# Mutating a nanobody against a Prevotella MmcQ/YjbR family protein

The target was a MmcQ/YjbR family DNA-binding protein from Prevotella, possibly a single domain of it: MNIEDLRSFFLSLSGNVVEKFPFQQFKTARNALAFYTGGHIFCYSDINELRHVTVKYRKEDMSASLEEYDCLELPYYGNLKYWIGTDATRAEMALLKRLITDSFRLTGKKK

The starting binder was a 113-residue nanobody: QVQLQESGGGLVQPGGSLRLSCAASGTILSFSEWGWYRQAPGKERELVASISRGGIAEYAESVEGRFTISRDNVKNTLYLQMNSLKPEDTAMYYCRDLFDPSWGQGTQVTVSS

Structure prediction before any mutation:
Amino acid sequence: MNIEDLRSFFLSLSGNVVEKFPFQQFKTARNALAFYTGGHIFCYSDINELRHVTVKYRKEDMSASLEEYDCLELPYYGNLKYWIGTDATRAEMALLKRLITDSFRLTGKKK
Amino acid sequence: QVQLQESGGGLVQPGGSLRLSCAASGTILSFSEWGWYRQAPGKERELVASISRGGIAEYAESVEGRFTISRDNVKNTLYLQMNSLKPEDTAMYYCRDLFDPSWGQGTQVTVSS
Repeated sequence: MNIEDLRSFFLSLSGNVVEKFPFQQFKTARNALAFYTGGHIFCYSDINELRHVTVKYRKEDMSASLEEYDCLELPYYGNLKYWIGTDATRAEMALLKRLITDSFRLTGKKK
Repeated sequence: QVQLQESGGGLVQPGGSLRLSCAASGTILSFSEWGWYRQAPGKERELVASISRGGIAEYAESVEGRFTISRDNVKNTLYLQMNSLKPEDTAMYYCRDLFDPSWGQGTQVTVSS
């Protein structure tokens, strides 16, 4: 899967999904693409590397999921309590789509 | 719920210094990446400094060498040391988690010419 496939999937979740480069003022984070719903980020990744596609995740499920799925890891970016990292070059497509969809739904519940 | 309280702003002369503070509750600063944003009248908010979970700082070109972001994990407080202040640094300053938006009230910095 490449970044264009991910963008197409994210945009298909809702007409209200917005994409931005919120850190473009910093050289090391310039290529971090973030996807928003309701003004809140629900997924982000570097456009050139999909080893760290990062999504919101239920804190209660974090430890078990990290042990069960070797493509999941502590987040490369964001709060360790609420975000989980996904290696999209190794994750099954169905798992990745579920993770993204769940993050979108969790984030949408905030107003 | 994360709550943020910025303080330390004020009126200073060009060339002066201020130290801004951000007290955070409902989160632990070292769990995330944090930044200082500013918004001048008629402009959009801009990120001017950030600090990674590992303590690595990055700066916008306009403030590099003059501002220093830091954190105190014991006090759970984020700081912005601002030196060699210029009139163009006049703005409302906000601290924020880079990935989980939660805006505080901000603290006003005014550099009189």

The site on the target combined strand residues, including His40, Tyr44 and Trp83, with two loop stretches, Phe23 to Ala29 and Pro75 to Tyr82. The nanobody met it with all three CDRs and framework Leu47. Numbering is sequential along each chain and follows no antibody scheme.

All structures and binding effects described here were predicted computationally, not measured. Each mutant was made from, and compared with, the best nanobody so far, called the working design.

## CDR2 at the Phe26 loop

The first mutation, E58D, shortened a CDR2 glutamate that lay against target Phe26 and Thr28 and hydrogen-bonded to Thr28. It was predicted to be tolerated, with no real gain, so Glu58 stayed. Asp58 kept only the Phe26 contact. Apparently the bond to Thr28 was dispensable in this background, at least while an acid remained.

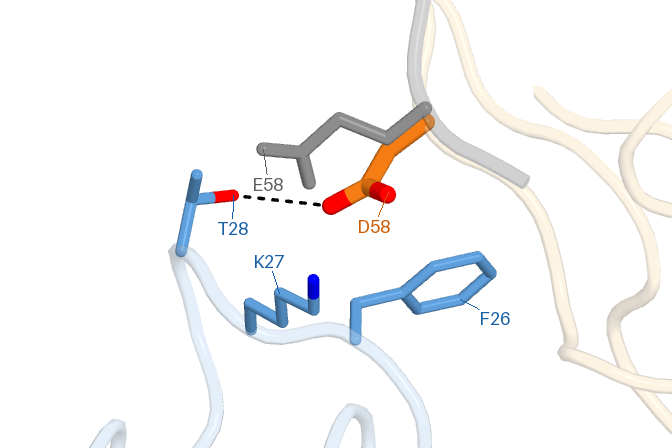
E58D near target Phe26, Lys27 and Thr28, with the old side chain in gray, the new one in orange and target residues in blue. The close-ups each come from a single predicted structure, whose polar contacts are dashed; the description keeps to bonds found in a majority of the models.

## CDR1 and CDR3 at the Tyr77 loop

The next mutant combined F31D and F99W. In CDR1, Phe31 had shared a backbone-to-backbone hydrogen bond with target Leu80, while in CDR3, Phe99 had rested on target Phe23, Tyr44, Tyr77 and Gly78. The pair was expected to enhance affinity, and both mutations entered the working design.

Asp31 kept the backbone bond and added a salt bridge to target Lys81. Trp99 kept the old contacts and also reached target Ala29, Ile41 and Trp83. Elsewhere, nanobody Asp100 lost its hold on Trp83, and Glu58 came against target Lys27. Charge pairing and fuller packing by the larger ring could both have helped, but this mutant could not separate them.

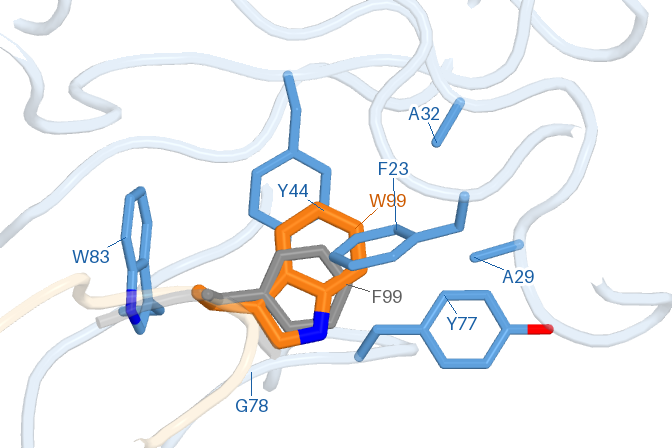
F99W among target Phe23, Ala29, Ala32, Tyr44, Tyr77, Gly78 and Trp83.

## CDR2 beside Lys27 and Thr28

E58I replaced a glutamate that now touched target Phe26, Lys27 and Thr28, with hydrogen bonds to Thr28 and to the backbone of both Lys27 and Thr28. This mutant was a far poorer predicted binder and was dropped. It gave no reliable model of the complex, so its contacts were unknown. Isoleucine's side chain cannot hydrogen-bond, and probably suited this polar loop edge badly.

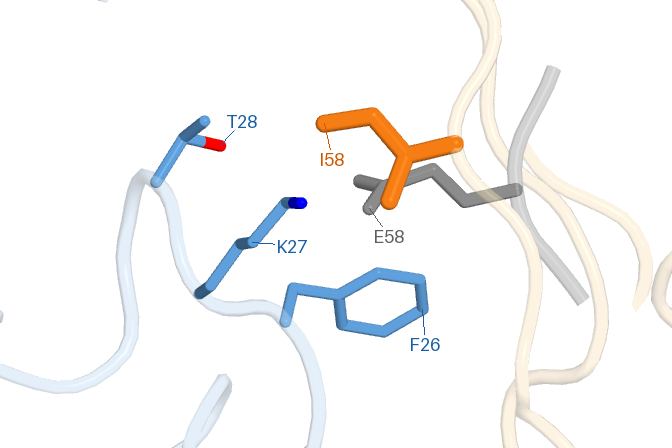
E58I beside target Phe26, Lys27 and Thr28.

## CDR3 near His40

In CDR3, P101S removed a proline that sat against target His40. The mutation was predicted to be advantageous and was carried forward. Ser101 retained that contact and hydrogen-bonded to the backbone of target Gly39. Nanobody Trp99 also reached target Ala32, and the backbone of nanobody Gly26 bonded to target Tyr82. Proline has no hydrogen-bond donor and constrains the backbone, so serine may have both supplied a bond and let the loop settle.

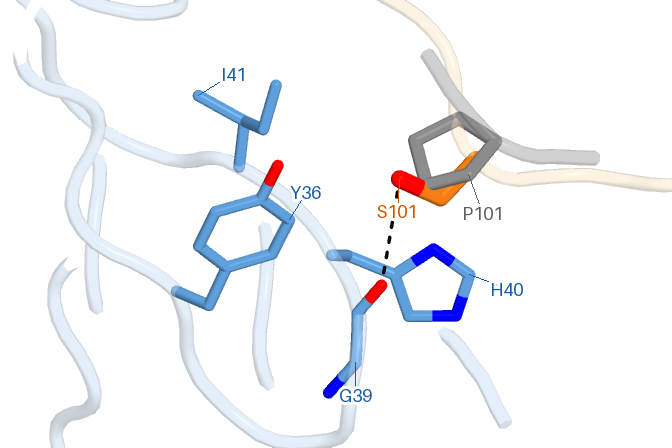
P101S with target Tyr36, Gly39, His40 and Ile41.

## CDR2 over Phe26 and Thr28

S50L enlarged a CDR2 serine that only grazed target Phe26. The result was a better predicted binder, which became the working design. Leu50 packed against both Phe26 and Thr28 of the target, suggesting that a larger hydrocarbon side chain covered surface that serine had left exposed.

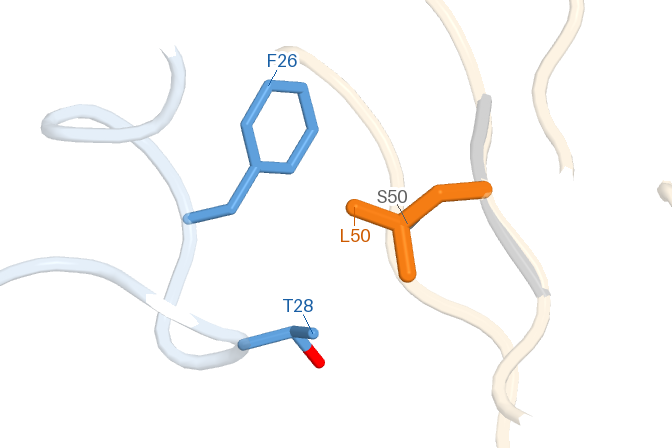
S50L next to target Phe26 and Thr28.

L50I then swapped that leucine, with its two contacts, for its isomer. Predicted affinity was essentially unchanged, and Leu50 was retained. Isoleucine touched the same target residues, so hydrophobic bulk seemed to matter more than where the chain branched.

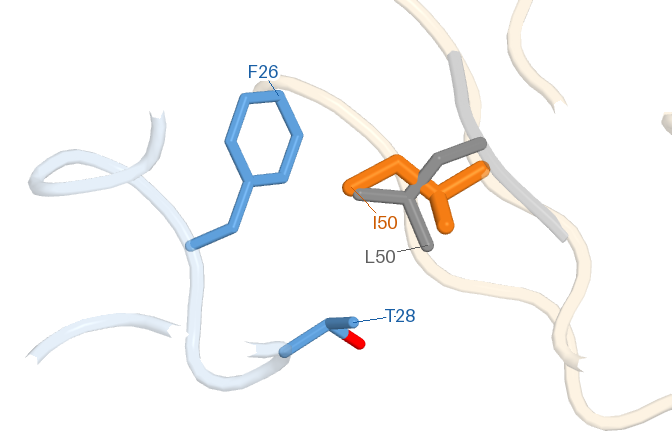
L50I next to target Phe26 and Thr28.

E58A cut back the glutamate that leaned on target Phe26 and Lys27 and hydrogen-bonded to Lys27 and Thr28. It was expected to reduce affinity sharply and was set aside. Ala58 touched only Phe26. The nanobody also lost the bond from its Thr27 to target Asn79, the Asp31 salt bridge and the Leu50 contact with Thr28, although the backbone of its Leu47 gained a bond to target Gln25. Such scattered changes suggested that the acid helped position the whole nanobody.

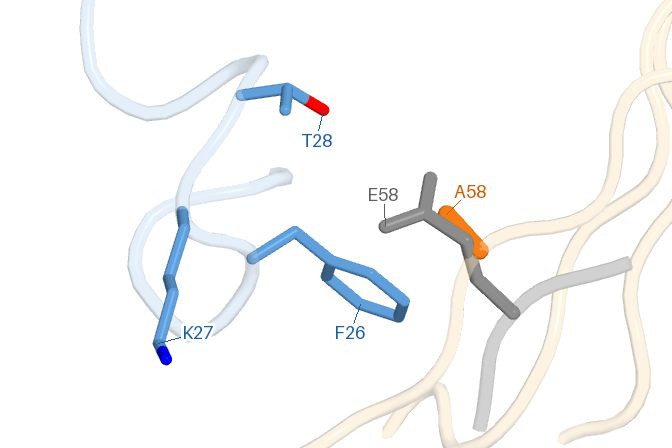
E58A beside target Phe26, Lys27 and Thr28.

## CDR3 among the aromatic residues

W99D put an acid in place of the tryptophan surrounded by target Phe23, Ala29, Ala32, Tyr44, Tyr77, Gly78 and Trp83. The prediction was that this would be severely damaging, and Trp99 stayed. No dependable binding arrangement emerged. Aspartate would probably have left much of this largely nonpolar pocket empty while burying a charge in it.

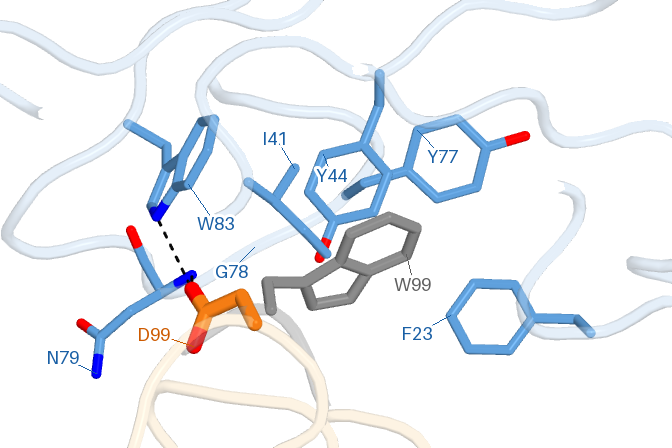
W99D with target Phe23, Ile41, Tyr44, Tyr77, Gly78, Asn79 and Trp83.

## CDR1 at Lys81

D31L replaced the aspartate that paired with target Lys81 and both touched and backbone-bonded to target Leu80. A poorer predicted binder resulted, and it was not kept. Leu31 preserved both interactions with Leu80 but could not form the salt bridge. That made the charge pair the likeliest explanation, and showed that position 31 mattered independently of Trp99.

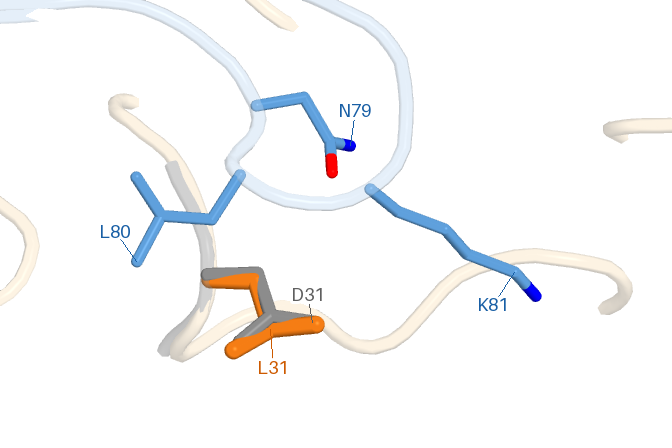
D31L alongside target Asn79, Leu80 and Lys81.

## CDR3 at the Gly39 backbone

S101N exchanged the serine that bonded to the backbone of target Gly39 and touched His40. This was predicted to be tolerated without improving anything, leaving Ser101 in place. Asn101 kept the Gly39 bond but gave up the packing on His40, which suggested that the bond was the more useful of the two.

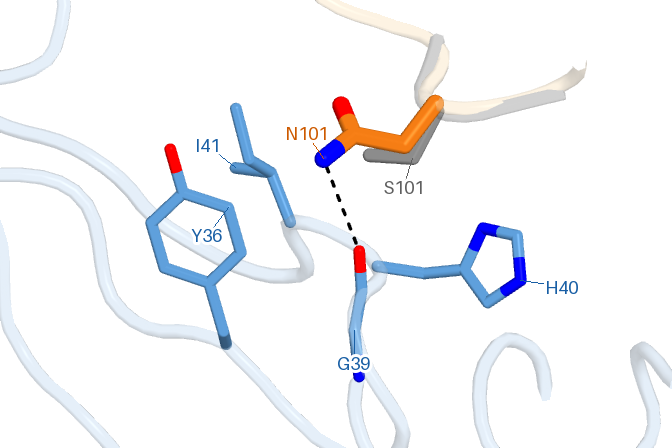
S101N with target Tyr36, Gly39, His40 and Ile41.

## CDR1 along Asn79 and Leu80

S32D charged a CDR1 serine that nestled against target Asn79 and hydrogen-bonded to its backbone. The mutation was expected to reduce affinity greatly and was discarded. Asp32 still made those contacts and also touched target Gly78, but its neighbors suffered. Nanobody Asp31 lost its salt bridge, Arg53 its bond to the backbone of target Pro75, and Asp97 its bond to Asn79. A larger, charged group may have disturbed a closely fitted polar network.

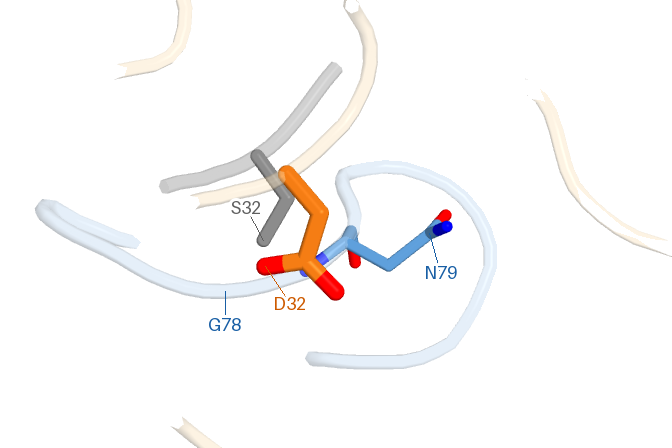
S32D against target Gly78 and Asn79.

D31G removed the side chain that lay on target Leu80 and paired with Lys81. It was predicted to be damaging, so Asp31 remained. Gly31 kept only the backbone bond to Leu80. New contacts, from nanobody Val2 to target Tyr82 and from the nanobody's Gly26 backbone to Lys81, evidently did not compensate. As with leucine, the missing salt bridge was the probable cause.

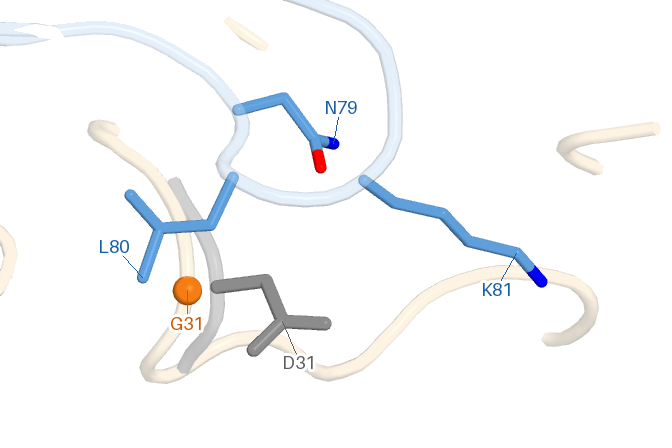
D31G alongside target Asn79, Leu80 and Lys81.

## CDR2 at the loop edge

E58G stripped away the glutamate that engaged target Phe26, Lys27 and Thr28. This mutant was a poorer predicted binder and was rejected. Gly58 scarcely reached Phe26, while nanobody Ser101 gained a hydrogen bond to target His40. All three uncharged replacements had fared worse and only aspartate had held level, pointing to a preference for an acid, perhaps because target Lys27 was close. The contacts did not clearly explain why glycine cost less than alanine.

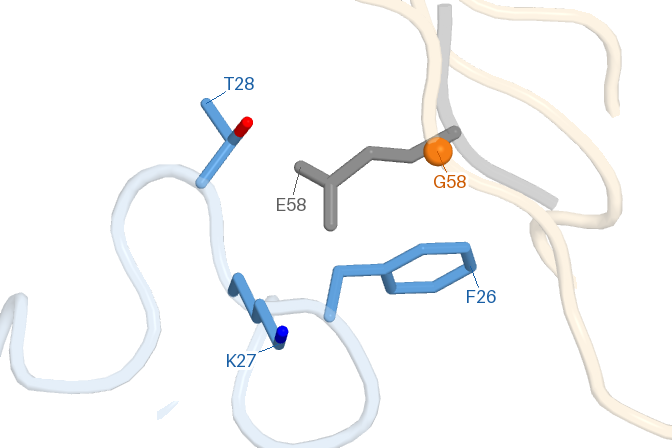
E58G beside target Phe26, Lys27 and Thr28.

## CDR1 facing Tyr77 to Asn79

S32Y placed an aromatic ring where serine had touched target Asn79 and bonded to its backbone. It was predicted to be strongly damaging, and Ser32 was kept. Tyr32 still touched Asn79 but lost the bond. Nanobody Thr27 also lost its bond to Asn79, and Asp31 lost both its backbone bond and its salt bridge, though Ser101 gained a bond to target His40. Taken with the aspartate result, this suggested little room for anything larger than serine.

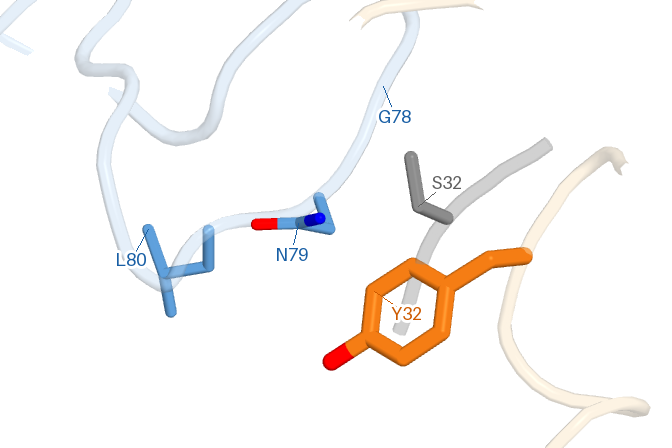
S32Y against target Gly78, Asn79 and Leu80.

E33Q neutralized a glutamate that rested on target Tyr77 and hydrogen-bonded to the backbone of Gly78. No appreciable change in affinity was expected, and Glu33 stayed. Gln33 made the same contacts, so shape and hydrogen bonding appeared to count for more than charge here.

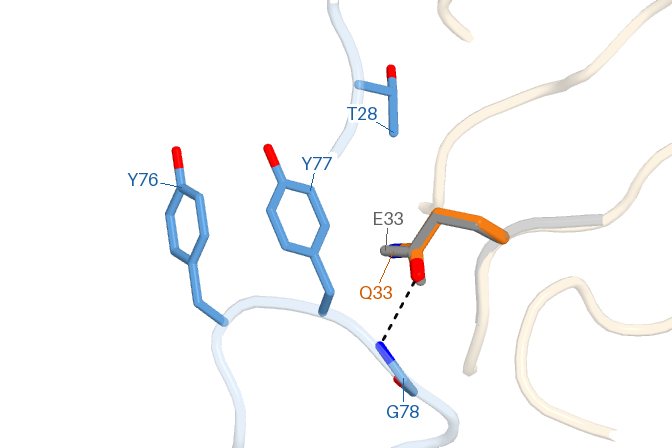
E33Q with target Thr28, Tyr76, Tyr77 and Gly78.

## The CDR3 rim

S102T added a methyl group to a serine that just brushed target His40. The mutation was predicted to be tolerated but brought no gain and was not adopted. Thr102 made only a glancing contact with target Lys110, consistent with a peripheral position.

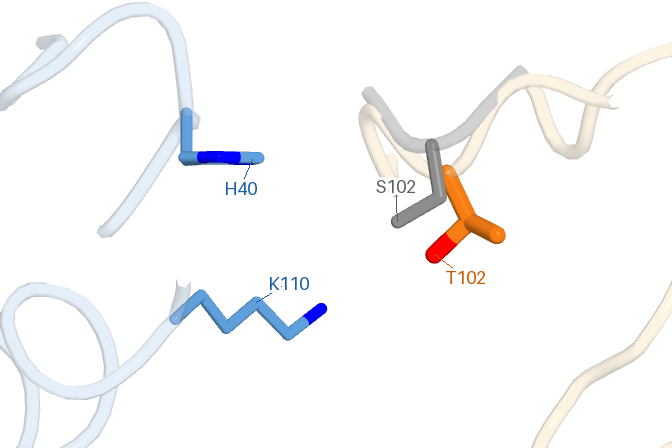
S102T near target His40 and Lys110.

## The whole interface

The best design carried F31D, S50L, F99W and P101S. It was a far better predicted binder than the starting nanobody, and its interface was modelled with confidence.

Its sequence was: QVQLQESGGGLVQPGGSLRLSCAASGTILSDSEWGWYRQAPGKERELVALISRGGIAEYAESVEGRFTISRDNVKNTLYLQMNSLKPEDTAMYYCRDLWDSSWGQGTQVTVSS

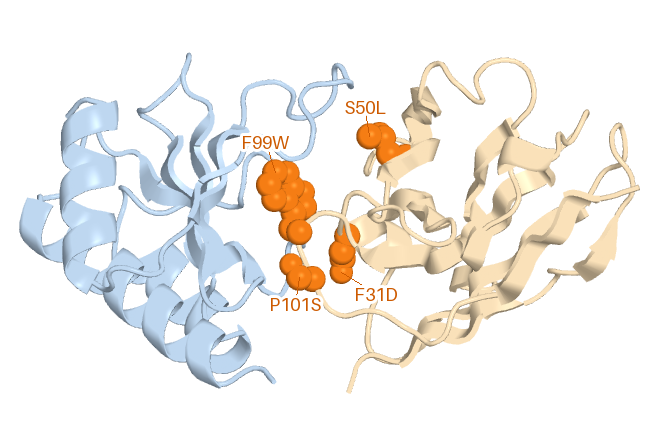
The final complex, with the target in pale blue, the nanobody in pale orange and side chains that differ from the start as orange spheres.

The predictions favored a large aromatic at nanobody position 99, filling the pocket around target Phe23, Tyr44, Tyr77 and Trp83, and leucine or isoleucine at 50 to cover Phe26 and Thr28. Nanobody Leu47, Arg53 and Leu98 also made contacts but were never varied.

Around that core, the models preferred acids at nanobody positions 31 and 58, facing target Lys81 and the Lys27–Thr28 loop edge. They favored a small serine at 32 against target Asn79, and serine or asparagine at 101 to bond with the Gly39 backbone. Conservative swaps at 33 and 102 made little predicted difference. The changes to avoid were an acid at 99, extra bulk or charge at 32, and loss of the acid at 31 or 58.